Mutations in a minibinder designed against a LexA repressor DNA-binding domain-containing protein

The target is a LexA repressor DNA-binding domain-containing protein from Candidatus Saccharibacteria bacterium.

Target sequence: MRERTTKKQQELLQYISEFLNEHNYAPSYREIMVALGYKSVSTVAVHVDGLISKGYLTKSDKSARSIRMAMEATGDNGHIAWLRTEITRRETAGASEEDLVTLRKAMELLEKQ

Starting binder sequence: SEEEAERRFAREAERALERAGGGSPYPVVAQLLHYHAVFGSGLRSFEEFLRRNVSSERDREIFLAAARIIVRDARRAAQ

A model of the two together, with the target as the first chain:
């Protein structure tokens, strides 16, 4: 798992995710500003850039409309690869063996299909 | 609210199943565990998803246990 999001960033991610589920394009910075009560479009852009740098969002051009969820760009095989990387990160971070055993079992089931 | 988060998870799961087109639900489980890590929510809806789509009781128990660990940690990190 990449760098953690703040509560405000989670709200932003959730809004973008829901908008993308309803449309073939991302919301504009103005739409985000209005929906979430940000003070300015510039503030929205800063927060979006933060989420991109943390690996939660991607952007293919300068337009806010090109924003996508990084996890959605991953594809089916990418989610299993994400879990493999996540388990390794938790091992290095000293997660309990009970938790690691459970996560490894889940990964094994997903790898077998 | 927690109820809204559950509804959002349920919609994500429905859309993922539609994209799977009647194929295996296991790639969808992987996607939903990833969703748990990003948003830290949806455990009740995930349990319902597993009951409806994963026939193995053992597999359902393992996936749900994994989701609980992931959501617990995502919520701690958000504090």
């Amino acid at each position: 798992m990449r760098e953690r999001t703040t509560k405000k960033q989670q709200e932003l991610l959730q809004y973008i995710s829901e908008f993308l589920n309803e449309h073939n394009y991302a919301p504009s910075y103005r739409e985000i500003m209005v929906a979430l009560g940000y003070k300015s479009v510039s503030t929205v852009a800063v927060h979006v850039d933060g989420l991109i740098s943390k690996g939660y969002l991607t952007k293919s051009d300068k337009s806010a409309r090109s924003i996508r969820m990084a996890m959605e760009a991953t594809g089916d095989n990418g989610h299993i690869a994400w879990l493999r990387t996540e388990i390794t990160r938790r091992e290095t971070a000293g997660a309990s063996e009970e938790d690691l055993v459970t996560l490894r079992k889940a990964m094994e089931l997903l790898e077998k299909q | 609210s927690e109820e809204e988060a559950e509804r959002r998870f349920a919609r994500e799961a429905e859309r993922a199943l539609e994209r799977a087109g009647g194929g295996s639900p296991y790639p969808v489980v992987a996607q939903l565990l990833h969703y748990h890590a990003v948003f830290g929510s949806g455990l009740r809806s995930f349990e319902e998803f597993l009951r409806r789509n994963v026939s193995s009781e053992r597999d359902r128990e393992i996936f749900l246990a994994a989701a609980r660990i992931i959501v617990r940690d995502a919520r701690r990190a958000a504090q």

Every structure and outcome described here reflects how a structure prediction model sees the interface, and none is a laboratory measurement.

Trial 1 makes Ile62Phe, Ala65Ile and Ile69Lys in helix 4 of the binder, and the design ranks about the same as the start. Phe62 keeps target Lys105 and Leu109 but loses Ala106. Ile65 rests against target Thr102, which the alanine only grazed, and Lys69 adds a salt bridge to target Asp99 while preserving the old packing. These gains and losses may offset each other, and the start remains the running best.

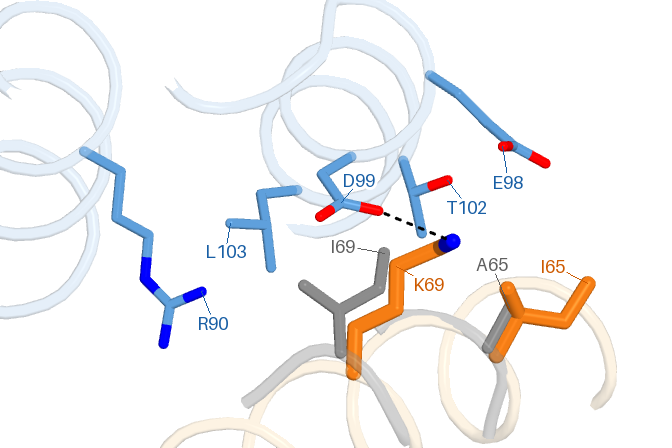
Ile69Lys and Ala65Ile near target Asp99 and Thr102, with old side chains in gray, new ones in orange and target residues in blue. Dashes in these pictures mark polar contacts in a single prediction; the text counts only contacts that most of the models share.

Trial 2 combines Val38Leu with Ile70Gln and leaves the ranking essentially unchanged. In helix 2, Leu38 meets the same target residues as the valine, Tyr56 and Met71. Gln70, in helix 4, trades nonpolar contact with target Leu103 for a hydrogen bond to target Arg90. Binder Ile69 takes up the contact with Leu103, which may cushion the loss. Neither mutation is kept.

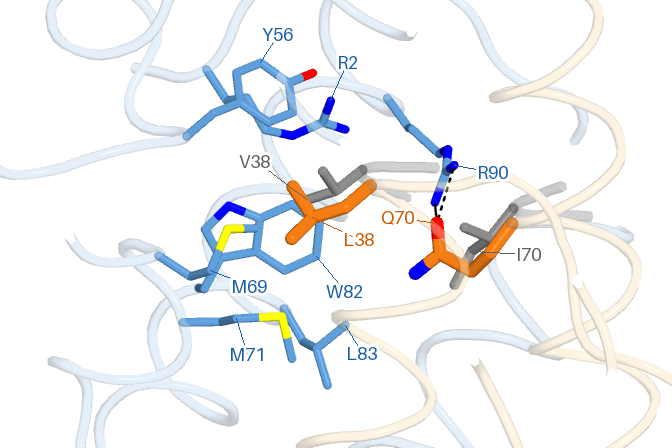
Val38Leu and Ile70Gln with target Tyr56, Met71 and Arg90.

In trial 3, Arg58His and Ala78Leu, both in helix 4, bring no real change in rank. Arg58 only brushes target Leu109, and the histidine has no lasting partner. Leu78 reaches target Gln10, while the backbone of binder Ala77 and Gln79 hydrogen-bonds to target Arg4. These additions at the binder's tip appear to count for little, and both mutations are dropped.

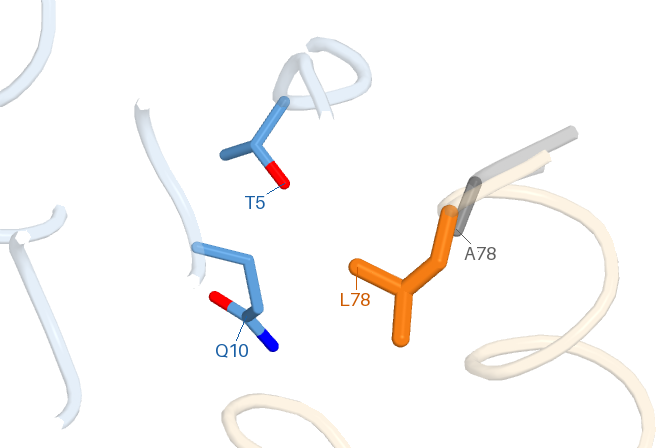
Ala78Leu beside target Thr5 and Gln10.

Trial 4 introduces Tyr35Leu in helix 2 and Ile70Lys, and ranks level with the running best. Leu35 settles against target Met71, which the tyrosine hardly reached. Lys70 leaves target Leu103 for a salt bridge with target Glu86, and binder Ile69 again covers Leu103, while binder Phe39 loses target Met69. Position 70 thus seems to tolerate a polar side chain that finds a partner, but the pair is not retained.

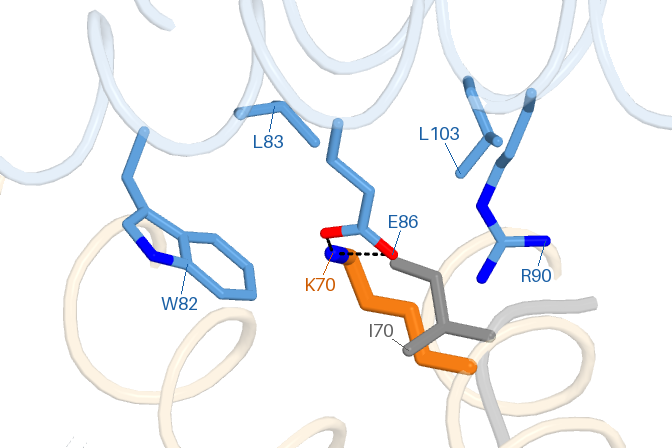
Ile70Lys among target Glu86, Arg90 and Leu103.

With Glu14Asp and His34Arg, trial 5 also ranks about the same. Binder position 14, in helix 1, stays clear of the target. In helix 2, Arg34 keeps the histidine's packing on target Met71 and Trp82 but exchanges a hydrogen bond to target His79 for one to Thr74. This looks like an even swap, and the start stays in place.

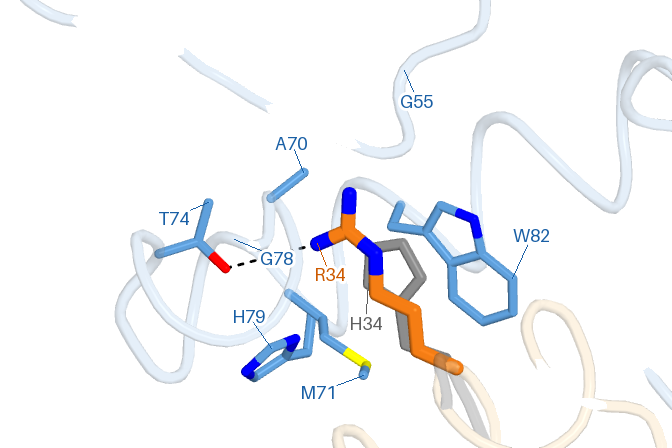
His34Arg with target Met71, Thr74, His79 and Trp82.

Trial 6 makes Asp59Glu and Ala74Met in helix 4, and the design ranks better. Glu59 lies against target Leu109 just as the aspartate did, though its extra methylene could suit that nonpolar neighbor. Met74 makes a glancing contact with target Gln10, where the alanine had none. Both new residues also favor helices, but the contacts do not clearly explain the gain. Both mutations enter the running best.

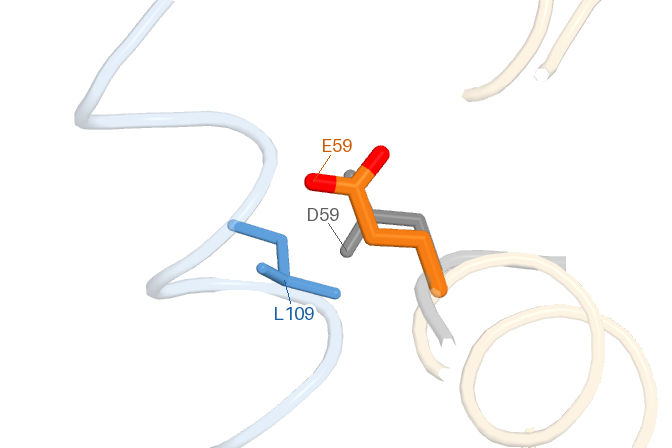
Asp59Glu next to target Leu109.

Trial 7, with Arg8Lys and Glu59Lys, ranks worse. In helix 1, Arg8 spans target Gln14 and Glu18, whereas the lysine forms a salt bridge with Glu18 and gives up Gln14. Lys59 still touches target Leu109 but reverses the charge near a target helix that carries lysines. Either change could be responsible, and both are discarded.

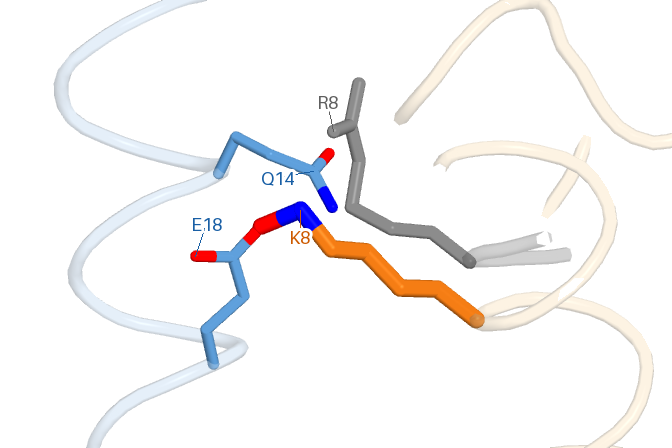
Arg8Lys with target Gln14 and Glu18.

Trial 8 pairs Phe39Tyr with Ile69Leu, and the rank holds steady. In helix 2, Phe39 contacts target Leu13, Gln14 and Met69, of which the tyrosine keeps only Met69. Binder Arg8 also loses its packing. In possible compensation, Leu69 adds target Leu103 to its contacts and binder Tyr35 gains target Met71. The running best is unchanged.

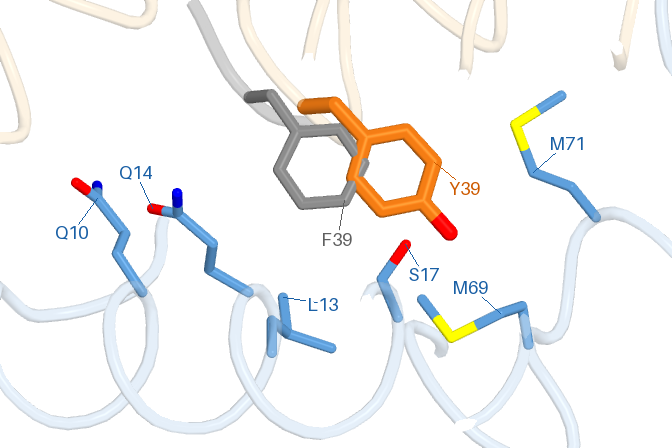
Phe39Tyr near target Leu13, Gln14 and Met69.

Arg8Gln and Tyr26Val make trial 9 rank worse. Gln8 retains target Glu18 but loses Gln14 and has no positive charge to offer the glutamate. In helix 2, Val26 still meets target Leu110 but no longer reaches Gln113 as the aromatic ring did. Both side chains are shorter and cover less of the target, a plausible cause of the decline, and neither is kept.

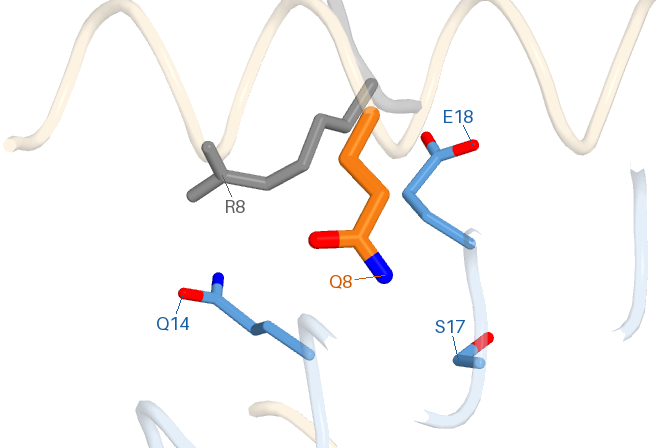
Arg8Gln with target Gln14, Ser17 and Glu18.

Trial 10 makes Glu12Asp, Leu33Ile and Arg72Glu, and it too ranks worse. In helix 1, Asp12 escapes the glutamate's like-charge approach to target Glu72 and hydrogen-bonds to target Asn21. Ile33, in helix 2, stays as marginal to target Trp82 and Leu110 as the leucine. In helix 4, Arg72Glu removes a salt bridge with target Asp99, and elsewhere binder Arg8 slips off target Glu18. These losses may contribute, but the mutations cannot be judged separately, and all are dropped.

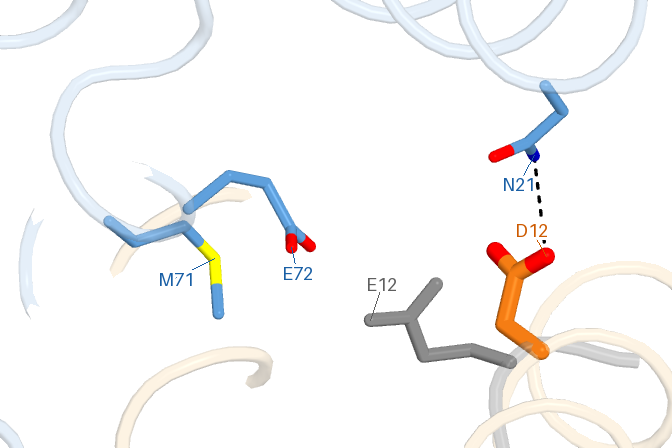
Glu12Asp near target Asn21, Met71 and Glu72.

In trial 11, Arg11Glu and Ala66Leu give a design that ranks worse than the running best. The charge reversal in helix 1 removes the salt bridge between binder Arg11 and target Glu18. In helix 4, Leu66 presses against target Leu83, Leu103 and Ala106, where the alanine made only faint contact, but binder Ile70 loses Leu103. The lost charge pair or crowding by the leucine could explain the result, and neither mutation is carried forward.

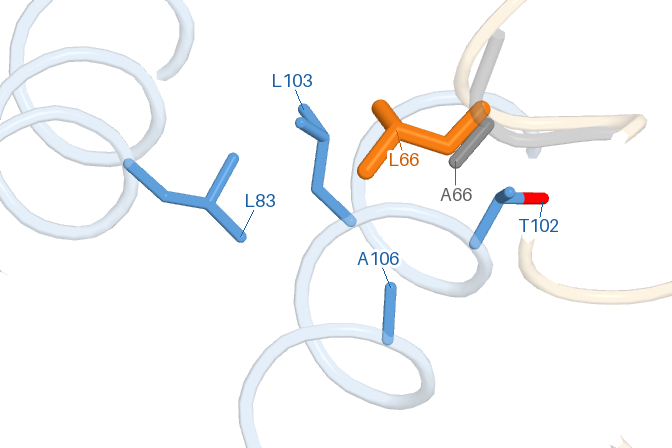
Ala66Leu among target Leu83, Leu103 and Ala106.

Trial 12 tests Glu59Gln with Arg72Asp and ranks on a par with the running best, which stays. Gln59 preserves the contact with target Leu109. Asp72 forfeits the salt bridge to target Asp99, while binder Asp73 no longer sits close to that same acid. The salt bridge therefore appears dispensable here, which argues against its loss alone explaining trial 10.

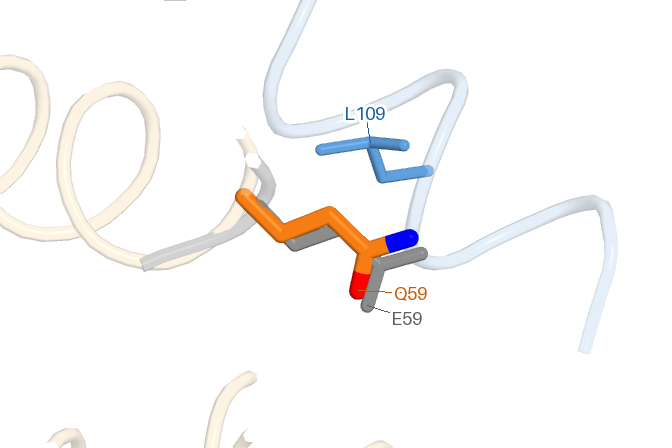
Glu59Gln beside target Leu109.

Trial 13 brings Ala65His and Met74Asn, with no appreciable shift in rank. His65 leans on target Thr102, as the isoleucine did in trial 1, again without evident benefit. Asn74 skims target Gln10 much like the methionine, suggesting that this position does not strictly need a nonpolar side chain. Neither is adopted.

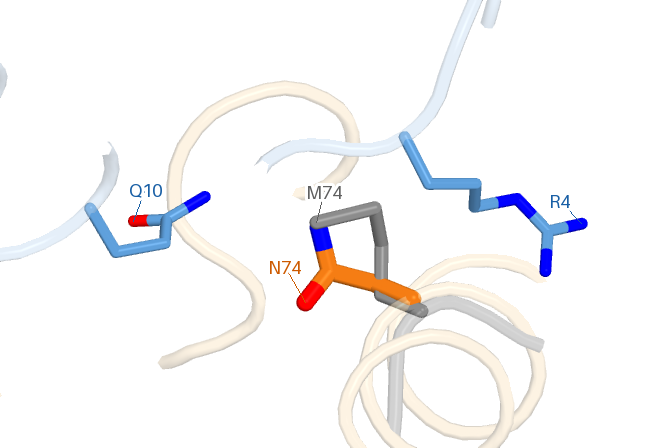
Met74Asn near target Arg4 and Gln10.

Trial 14 combines Arg11His, Arg15Lys and Glu59Gln, and the result ranks worse. His11 loses the salt bridge to target Glu18, Lys15 only grazes target Asn21 where the arginine packed, and binder Arg8 also comes away from Glu18. Gln59 keeps target Leu109 and was tolerated in trial 12, so the helix 1 arginines are the likelier source of the loss. The mutations are discarded.

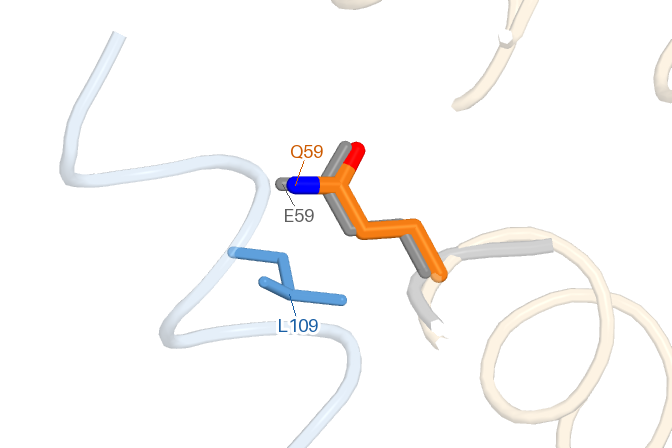
Glu59Gln with target Leu109.

With Leu33Gln and Phe39Leu, trial 15 ranks far worse. The binder shifts on the target, and Leu39 holds none of the phenylalanine's contacts with target Leu13, Gln14 and Met69. Gln33 now lies against target His79 and Trp82, but binder Ala30 loses target Leu110 and binder Gln31 loses His79. Removing the ring, or making position 33 polar, probably unseats helix 2. The running best stands.

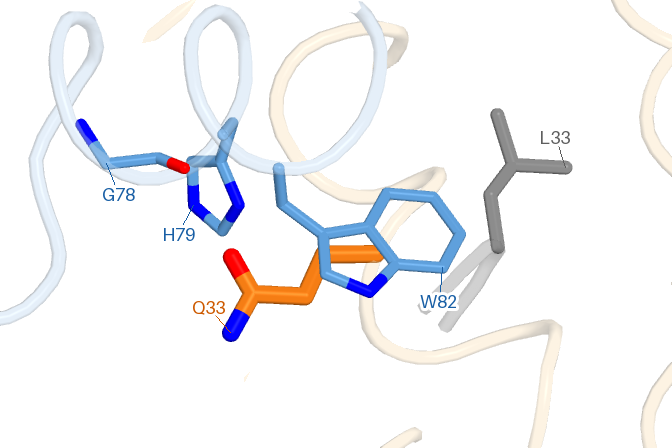
Leu33Gln near target His79 and Trp82, with the old binder laid onto the new pose.

Trial 16 makes Glu12Tyr and His34Arg and ranks better. Tyr12 replaces an acid that sat near target Glu72, lies across target Glu18 and Asn21, and makes a backbone hydrogen bond with Asn21. Arg34 keeps target Trp82, leaves His79 and Met71, and hydrogen-bonds to the backbone of target Ala70. Helix 1 also finds new partners: binder Arg11 and Arg15 engage target Glu22, and binder Arg19 bonds to the backbone of Asn21. Since His34Arg brought no gain in trial 5, the tyrosine may matter more, although the two could act together. Both join the running best.

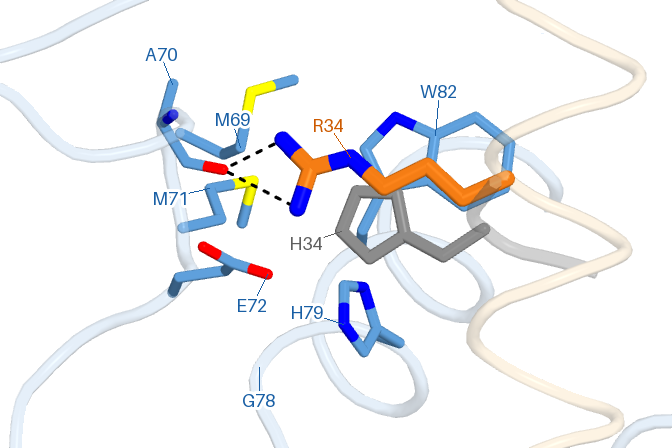
His34Arg with target Ala70, Met71, His79 and Trp82.

Trial 17, carrying Phe39Tyr, Ile62Val and Ile69Ala, ranks far worse. Phe39 by now sits among target Gln10, Leu13, Gln14 and Ser17. The tyrosine keeps Leu13, reaches Met71 and hydrogen-bonds to Ser17, but loses both glutamines. Val62 keeps the isoleucine's partners with less bulk, Ala69 loses target Thr102, and binder Tyr12 moves off target Glu18 and Asn21. Phe39Tyr was tolerated in trial 8, so the drop may reflect its new surroundings, the thinner packing of helix 4, or both. None of these is kept.

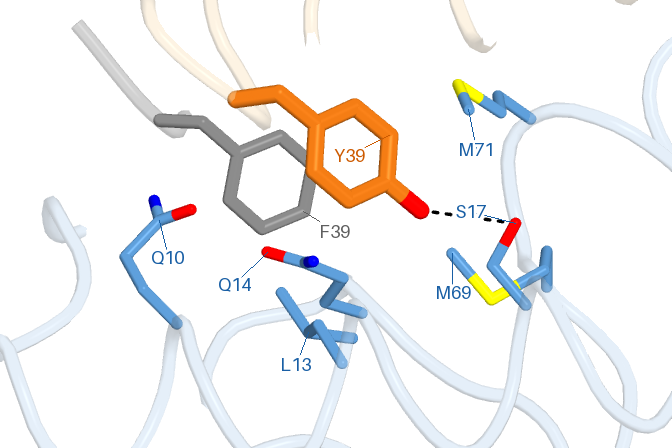
Phe39Tyr among target Leu13, Gln14, Ser17 and Met71.

In trial 18, Gln31Arg, Val38Leu and Ile70Leu produce a design that ranks better. In helix 2, Arg31 keeps the glutamine's hydrogen bond to target Asn21 but leaves His79, which binder Pro27 picks up. Leu38 retains target Leu13 and a backbone hydrogen bond to Gln10 while extending to Tyr56. Leu70 covers target Leu103 as the isoleucine did, and binder Ala30 and Leu33 close in on target Trp82. A snugger fit of helix 2 is a plausible reason, though no mutation can be singled out. All are carried forward.

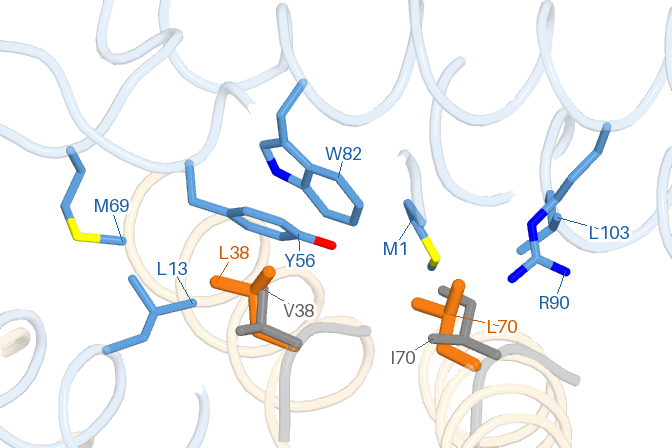
Val38Leu and Ile70Leu with target Leu13, Tyr56 and Leu103.

This design is the overall best. It differs from the start by Glu12Tyr, Gln31Arg, His34Arg, Val38Leu, Asp59Glu, Ile70Leu and Ala74Met, ranks far better, and has a confidently predicted interface.

Final binder sequence: SEEEAERRFARYAERALERAGGGSPYPVVARLLRYHALFGSGLRSFEEFLRRNVSSEREREIFLAAARILVRDMRRAAQ

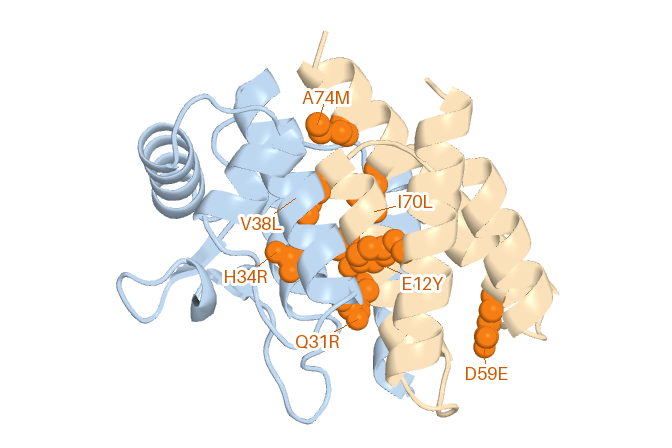
The final complex, with the target in pale blue, the binder in pale orange and the side chains that differ from the start as orange spheres.

For this target, the predictions favor a binder that meets a polar patch with helix 1 and covers largely nonpolar surfaces with helices 2 and 4. Facing target Glu18, Asn21 and Glu22, they favor arginines at binder positions 8, 11 and 15 and tyrosine rather than an acid at 12. In helix 2, they favor Phe39 and Leu38 around target Leu13, Leu33 and Arg34 against target Trp82, Arg31 bonded to target Asn21, and an aromatic Tyr26 on target Leu110. In helix 4, the best design sets nonpolar Ile62, Phe63, Ile69 and Leu70 along the target helix from Thr102 to Leu110, with glutamate at position 59, where glutamine is also tolerated.

Because mutations always came in groups, the cautions apply to combinations. The predictions disfavor replacing binder Arg8 or Arg11, and the steepest losses come when Phe39 is changed together with a polar residue at 33 or smaller residues at 62 and 69. Extra contacts from binder positions 65 and 78, or new salt bridges from 69 and 70, bring no evident gain in predicted binding.